Target, a long-chain-fatty-acid–CoA ligase from environmental samples (possibly one domain of it): MAALGTKNRMGDEMDEFVEINGTRVEMAELAASVMSELLDRESCAPDDNFFLLGGDSLLAVTAARRLSQKAGRPVAAQDIFLNPTPDELGAFLRTTPVAAHQR
Starting binder, a nanobody: QVQLQESGGGLVQAGGSLRLSCAASGSTSSIGQMGWYRQAPGKQRELVAVIVGGVTFYADSVKGRFTISRDNAKNTVYLQMDSLRPEDTAVYYCNAKLRGPAGAQYWGQGTQVTVSS

The structures and binding effects described here are all computed; none has been measured.

### Round 1: Val55Ala

This mutation is predicted to be strongly advantageous, and it becomes the parent. Residue 55, counting sequentially along the chain, lies in the binder's CDR2. Valine there touches the target's Asp56 and Phe81; alanine keeps Phe81 and reaches Phe51 instead of Asp56. Nearby, the side chain of binder Gln33 gives up a hydrogen bond to target Asn49 and gains one to the backbone of Leu82. The smaller side chain probably lets CDR2 settle differently against the two phenylalanines.

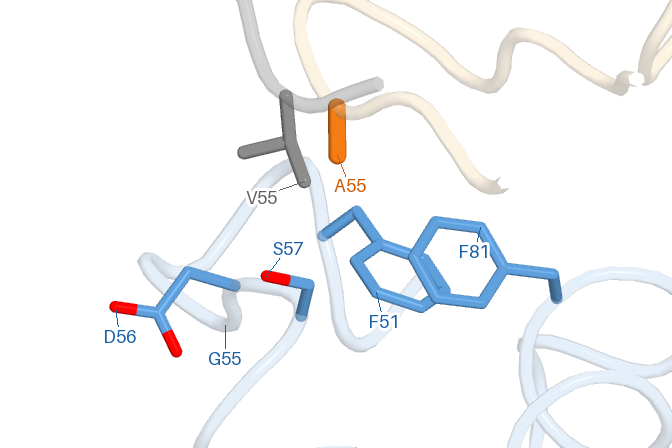
Close-up of Val55Ala, with the old side chain in gray, the new one in orange and target residues, including Phe51, Asp56 and Phe81, in blue. These views use one predicted model apiece and draw its polar contacts as dashes; some don't hold up in repeat predictions, and the text doesn't count them.

### Round 2: Thr56Trp

The predicted effect is strongly negative, so the parent is unchanged. Thr56, next along CDR2, has only slight contact with the target's Ser57 and Phe81. Tryptophan's backbone hydrogen-bonds to Ser57, but other contacts disappear: Gln33 no longer bonds to the backbone of Leu82, Val52 leaves Pro84, and the backbone of Gly100 loses its hydrogen bond to Glu88. A likely reason is bulk, with the large ring system disturbing the loops around it.

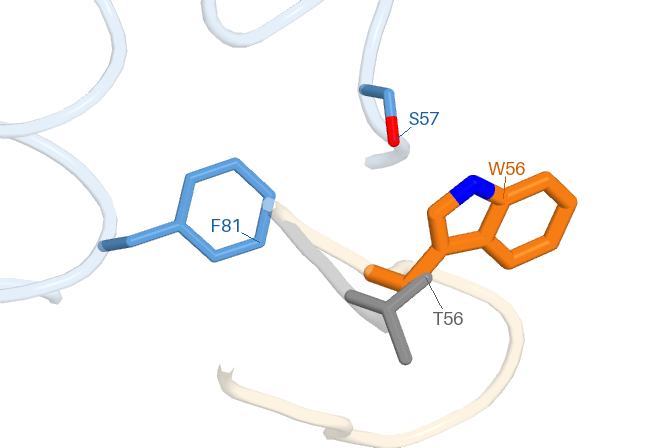
Close-up of Thr56Trp beside target residues Ser57 and Phe81.

### Round 3: Val50Ile

Isoleucine at position 50 is expected to hurt, and the parent stays in place. This CDR2 residue rests against the target's Phe81, and the longer side chain adds Leu82. The local gain comes with losses elsewhere: the hydrogen bonds from Gln33 to the Leu82 backbone and from the Gly100 backbone to Glu88 both vanish. One extra carbon may be enough to shift the binder slightly, at a cost greater than the added greasy contact repays.

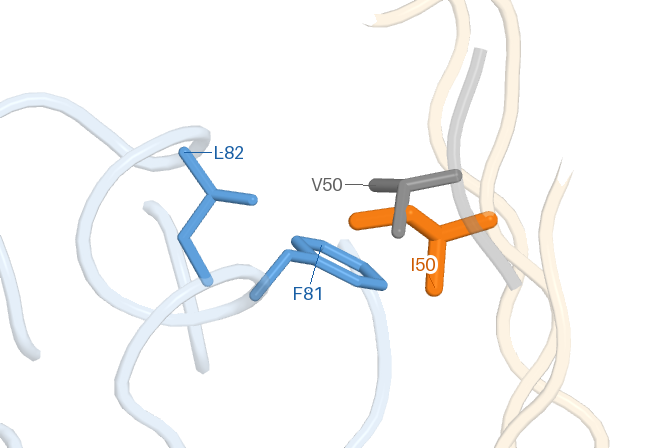
Close-up of Val50Ile beside target residues Phe81 and Leu82.

### Round 4: Gln33Pro

This change is computed to be favorable, and the new design becomes the parent. Gln33, in CDR1, uses its side chain to hydrogen-bond to the backbone of target residues Phe81 and Leu82. Proline cannot do that; it sits against the side chains of Leu82 and Pro84 instead, while binder Val50 also picks up Leu82. The inference is that a compact, nonpolar residue suits this greasy patch better than a polar one, even at the price of two hydrogen bonds.

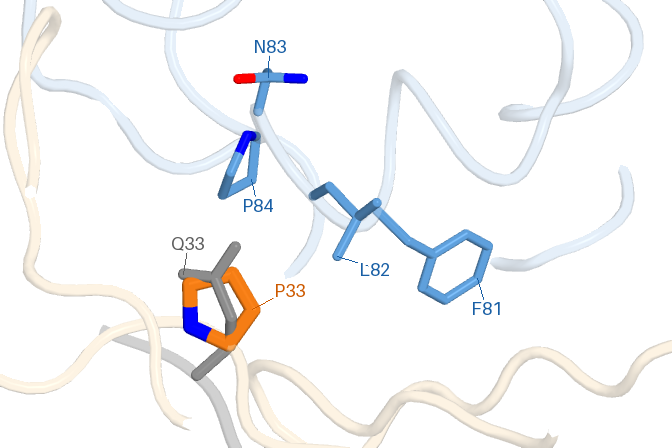
Close-up of Gln33Pro beside target residues Phe81, Leu82, Asn83 and Pro84.

### Round 5: Pro101Thr

Threonine here is predicted to be tolerated, with no real change in binding, and the parent is kept. Residue 101 is in CDR3, where proline lies against the target's Asp87. Threonine makes the same contact and adds no new one. The two side chains are similar in size, which probably explains why the swap matters so little.

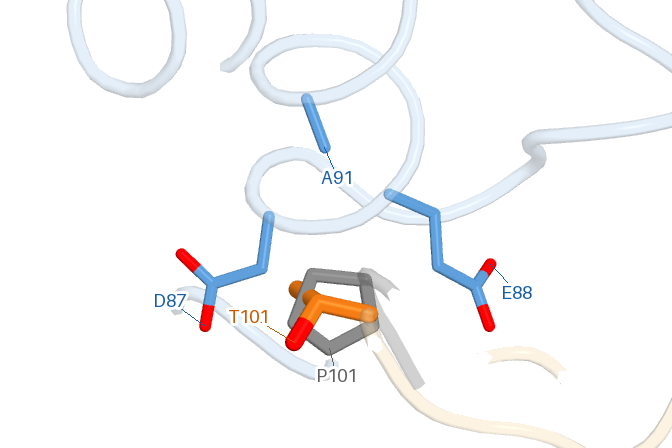
Close-up of Pro101Thr beside target residues Asp87, Glu88 and Ala91.

### Round 6: Phe57Leu

The predicted effect is positive, and leucine is carried forward in the new parent. Phe57, in CDR2, covers the target's Ala77, Gln78 and Phe81, and leucine covers the same three residues. Around it, binder Lys97 gains contact with Leu82 while Val50 loses it. These contacts do not clearly account for the gain, though a smaller, flexible aliphatic side chain may simply fit this surface more comfortably than a rigid ring.

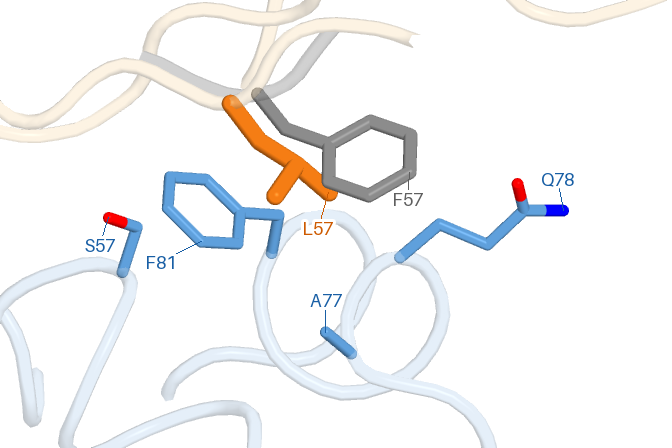
Close-up of Phe57Leu beside target residues Ser57, Ala77, Gln78 and Phe81.

### Round 7: Ala55Asp

Aspartate at position 55 is computed to be highly unfavorable, leaving the parent as it was. Both the old and the new side chain touch the target's Phe51 and Phe81, so the list of contacts alone would suggest little difference. The chemistry is less forgiving: aspartate brings a negative charge to two aromatic rings, in a region that also holds the target's own acidic Asp56. That mismatch is the probable cause.

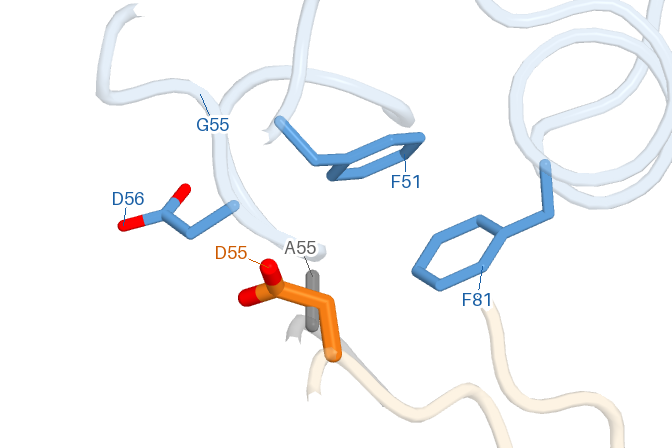
Close-up of Ala55Asp beside target residues Phe51, Gly55, Asp56 and Phe81.

### Round 8: Val50Ile

Tried again on the current parent, which now has Pro33 and Leu57, this mutation is predicted to be about neutral, and it is not adopted. Valine touches the target's Phe81; isoleucine touches Phe81, Leu82 and Gln78. This time no other contact is lost, which may be why the penalty seen earlier is absent. Whether Pro33, Leu57 or both make the difference cannot be told from these rounds.

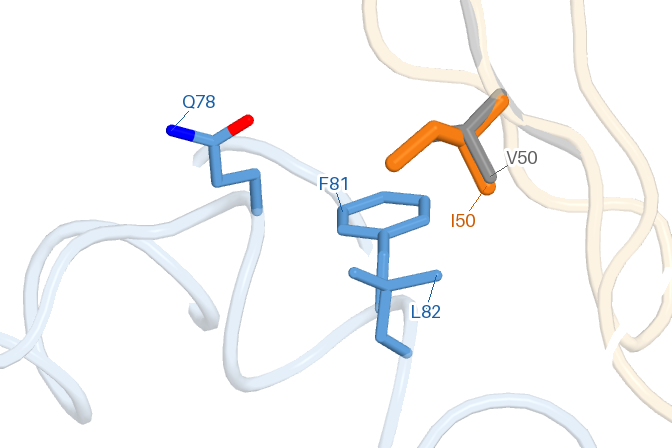
Close-up of Val50Ile in the current parent, beside target residues Gln78, Phe81 and Leu82.

### Round 9: Val52Phe

Phenylalanine at position 52 is expected to hurt, so valine remains in the parent. Val52, in CDR2, sits against the target's Phe51 and Phe81. The larger ring loses both and rests on Asn49 and Pro84 instead, while binder Pro33 gains Phe81. The bulky side chain probably does not fit where valine does, and so trades an aromatic setting for a more mixed one.

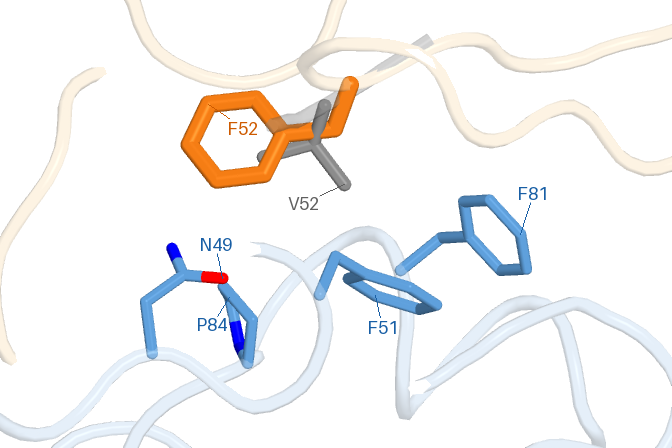
Close-up of Val52Phe beside target residues Asn49, Phe51, Phe81 and Pro84.

### Round 10: Gly53Glu

Glutamate in place of Gly53 is predicted to be tolerated, giving no clear gain or loss, and the parent is unchanged. This CDR2 glycine only grazes the target's Phe51 and Leu52. Glutamate reaches further and lies against Leu52. A charged residue gains little from a greasy neighbor, which may be why the additional contact brings no predicted benefit.

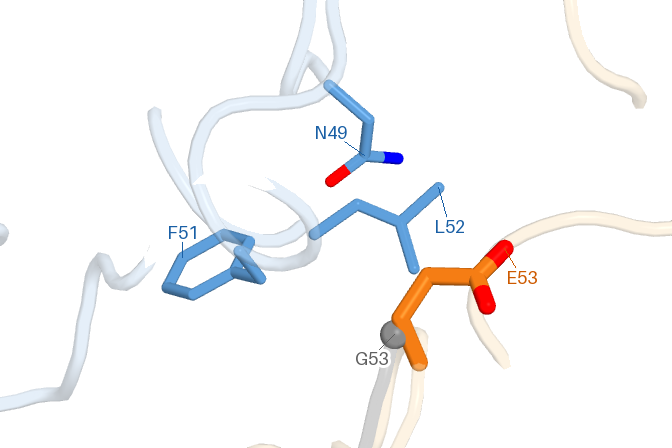
Close-up of Gly53Glu beside target residues Asn49, Phe51 and Leu52.

### Round 11: Ala102Leu

The predicted effect is close to nil, and alanine is retained. Ala102, in CDR3, is only just within reach of the target's Ala91. Leucine makes that contact firmer, greasy side chain against greasy side chain. Since Ala91 is itself small, it probably offers too little surface for the larger residue to gain much.

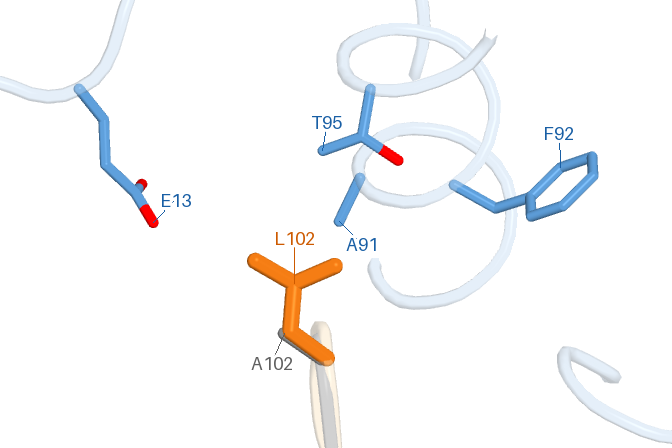
Close-up of Ala102Leu beside target residues Glu13, Ala91, Phe92 and Thr95.

### Round 12: Gly53Ser

Serine at position 53 is computed to be neither favorable nor unfavorable to any real degree, so the parent stands. Where glycine has only a glancing contact, serine forms a hydrogen bond to the target's Asn49 and touches Leu52. Polar pairs like this are usually also satisfied by water when the partners are apart, which may explain why a new bond does not translate into stronger predicted binding.

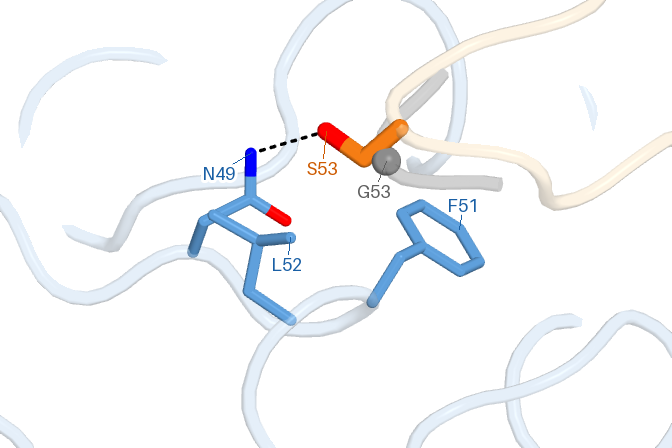
Close-up of Gly53Ser beside target residues Asn49, Phe51 and Leu52.

### Round 13: Gly100Val

This mutation is predicted to be damaging, and the parent keeps its glycine. Gly100, in CDR3, hydrogen-bonds through its backbone to the target's Glu88. Valine has no lasting contact with the target, and its neighbor Pro101 also comes away from Asp87. Pro33 and Val52 both gain Pro84, but that does not make up the loss. The added side chain probably keeps the loop from its close approach.

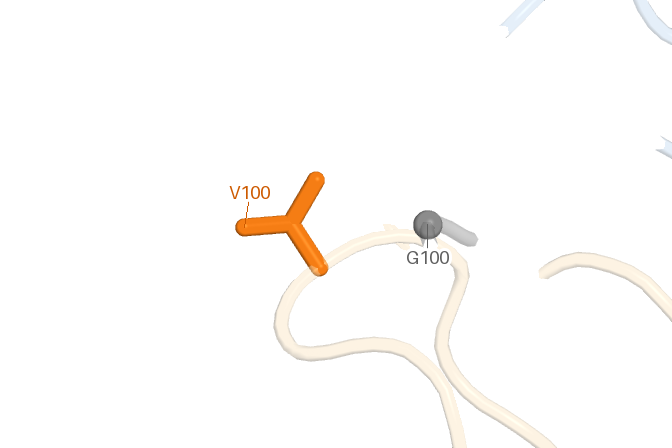
Close-up of Gly100Val, with the old binder laid onto the new pose and no target residue near enough to be drawn.

### Round 14: Pro33Tyr

Tyrosine at position 33 is expected to hurt badly, and proline stays in the parent. Both residues touch the target's Leu82. The larger change is at binder Lys97, which loses its hydrogen bonds to the Leu82 backbone and to Asn83, along with its packing on Leu82, and forms a salt bridge with Glu88 instead. Tyrosine's size probably pushes the neighboring loops out of their arrangement.

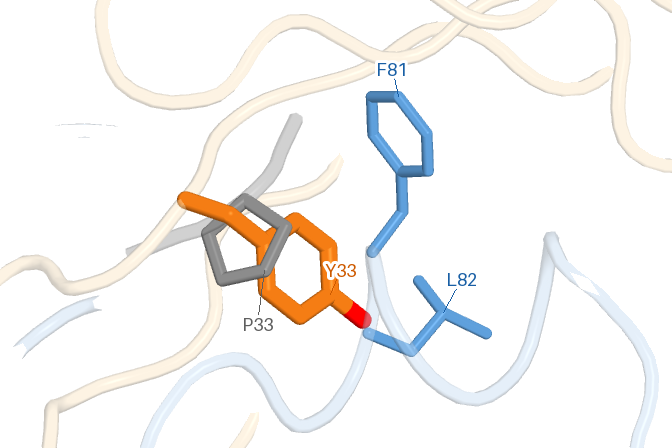
Close-up of Pro33Tyr beside target residues Phe81 and Leu82.

### Round 15: Ala55Gln

Glutamine in place of Ala55 is predicted to be tolerated, with binding about level, and the parent does not change. Alanine's contacts with the target's Phe51 and Phe81 are kept, and the longer side chain also reaches Asp56. Glutamine is polar but uncharged, so it likely avoids the penalty that aspartate pays at this same position.

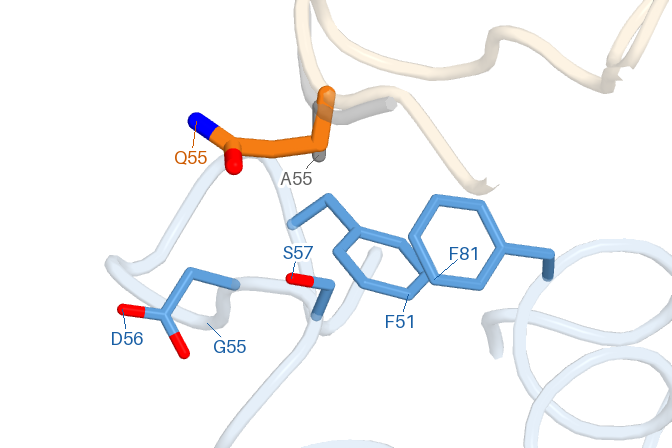
Close-up of Ala55Gln beside target residues Phe51, Gly55, Asp56, Ser57 and Phe81.

### Round 16: Gly100Tyr

The predicted effect is strongly negative, and Gly100 is kept. As with valine, the backbone hydrogen bond to the target's Glu88 is gone, the new side chain finds no stable partner, and Pro101 leaves Asp87. Tyrosine is much the larger of the two and has the heavier predicted penalty, in keeping with a shortage of space here.

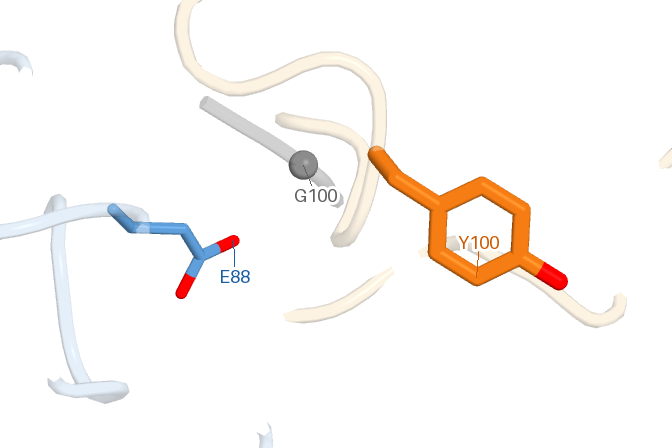
Close-up of Gly100Tyr beside target residue Glu88.

### Round 17: Gly100Asn

Asparagine at position 100 is computed to be unfavorable, and the parent remains. The pattern of losses repeats: no backbone hydrogen bond to the target's Glu88, no steady contact from the new side chain, and no Pro101 contact with Asp87. A polar side chain fares no better than a greasy one, so the trouble probably lies in having a side chain there at all.

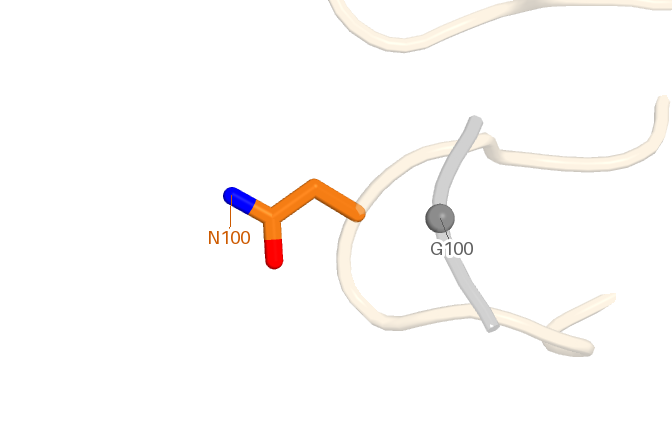
Close-up of Gly100Asn, with the old binder laid onto the new pose and no target residue near enough to be drawn.

### Round 18: Lys97Thr

Threonine at position 97 is predicted to be severely damaging, so lysine is kept. In the parent, this CDR3 lysine hydrogen-bonds through its side chain to the backbone of the target's Leu82 and to Asn83, and also lies along Leu82. With threonine, the modelling settles on no reliable placement, so its contacts cannot be described. Threonine is shorter and uncharged, and probably cannot replace what lysine does.

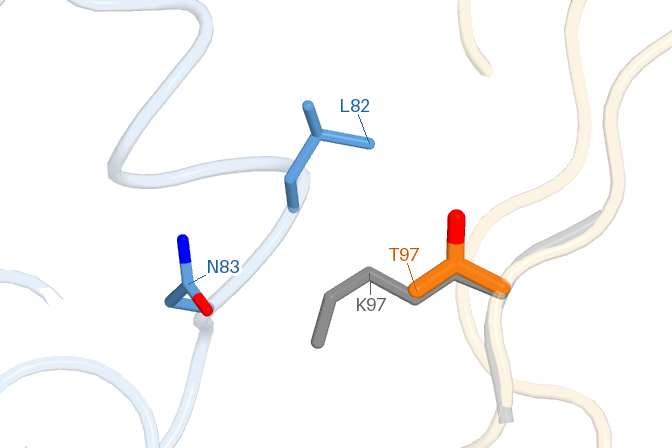
Close-up of Lys97Thr, with the variant laid onto the earlier design's pose, beside target residues Leu82 and Asn83.

### The resulting design

The best design overall combines Val55Ala, Gln33Pro and Phe57Leu, and is predicted to bind far better than the starting nanobody.

Final binder: QVQLQESGGGLVQAGGSLRLSCAASGSTSSIGPMGWYRQAPGKQRELVAVIVGGATLYADSVKGRFTISRDNAKNTVYLQMDSLRPEDTAVYYCNAKLRGPAGAQYWGQGTQVTVSS

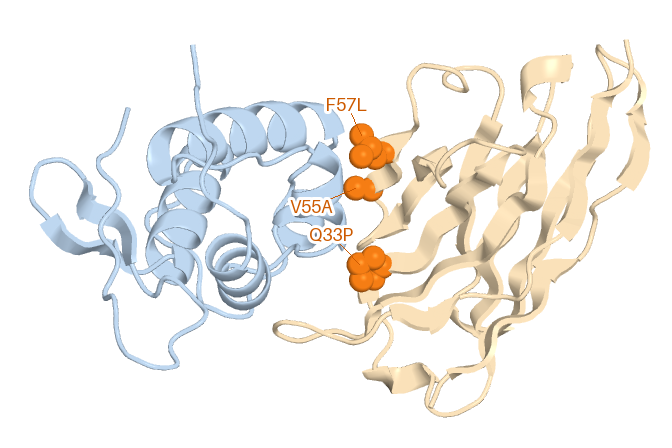
The whole final complex, with the target in pale blue, the binder in pale orange and the side chains that differ from the start as orange spheres.

### What this target wants from a binder

The predictions favor a compact, mostly greasy CDR2 set against the target's Phe51, Gln78 and Phe81. Position 55 does best with a small residue: alanine is preferred to valine, glutamine is accepted, and aspartate is to be avoided. Position 52 favors valine over phenylalanine, and position 57 favors leucine over phenylalanine. Position 50 suits valine; isoleucine is acceptable only in the later parent, for reasons not isolated. Tryptophan at 56 is best avoided.

In CDR1, position 33 favors proline against Leu82, with glutamine weaker and tyrosine poor. In CDR3, position 97 appears to need lysine, though threonine is the only alternative tried. Position 100 favors glycine, whose backbone meets Glu88; valine, asparagine and tyrosine all do worse.

Positions 53, 101 and 102 tolerate the changes tried, and so leave room for adjustments made for other reasons. Across the interface, a new contact is a poor guide by itself: several mutations add one without any predicted gain, and bulk that disturbs neighboring loops tends to cost more than it brings.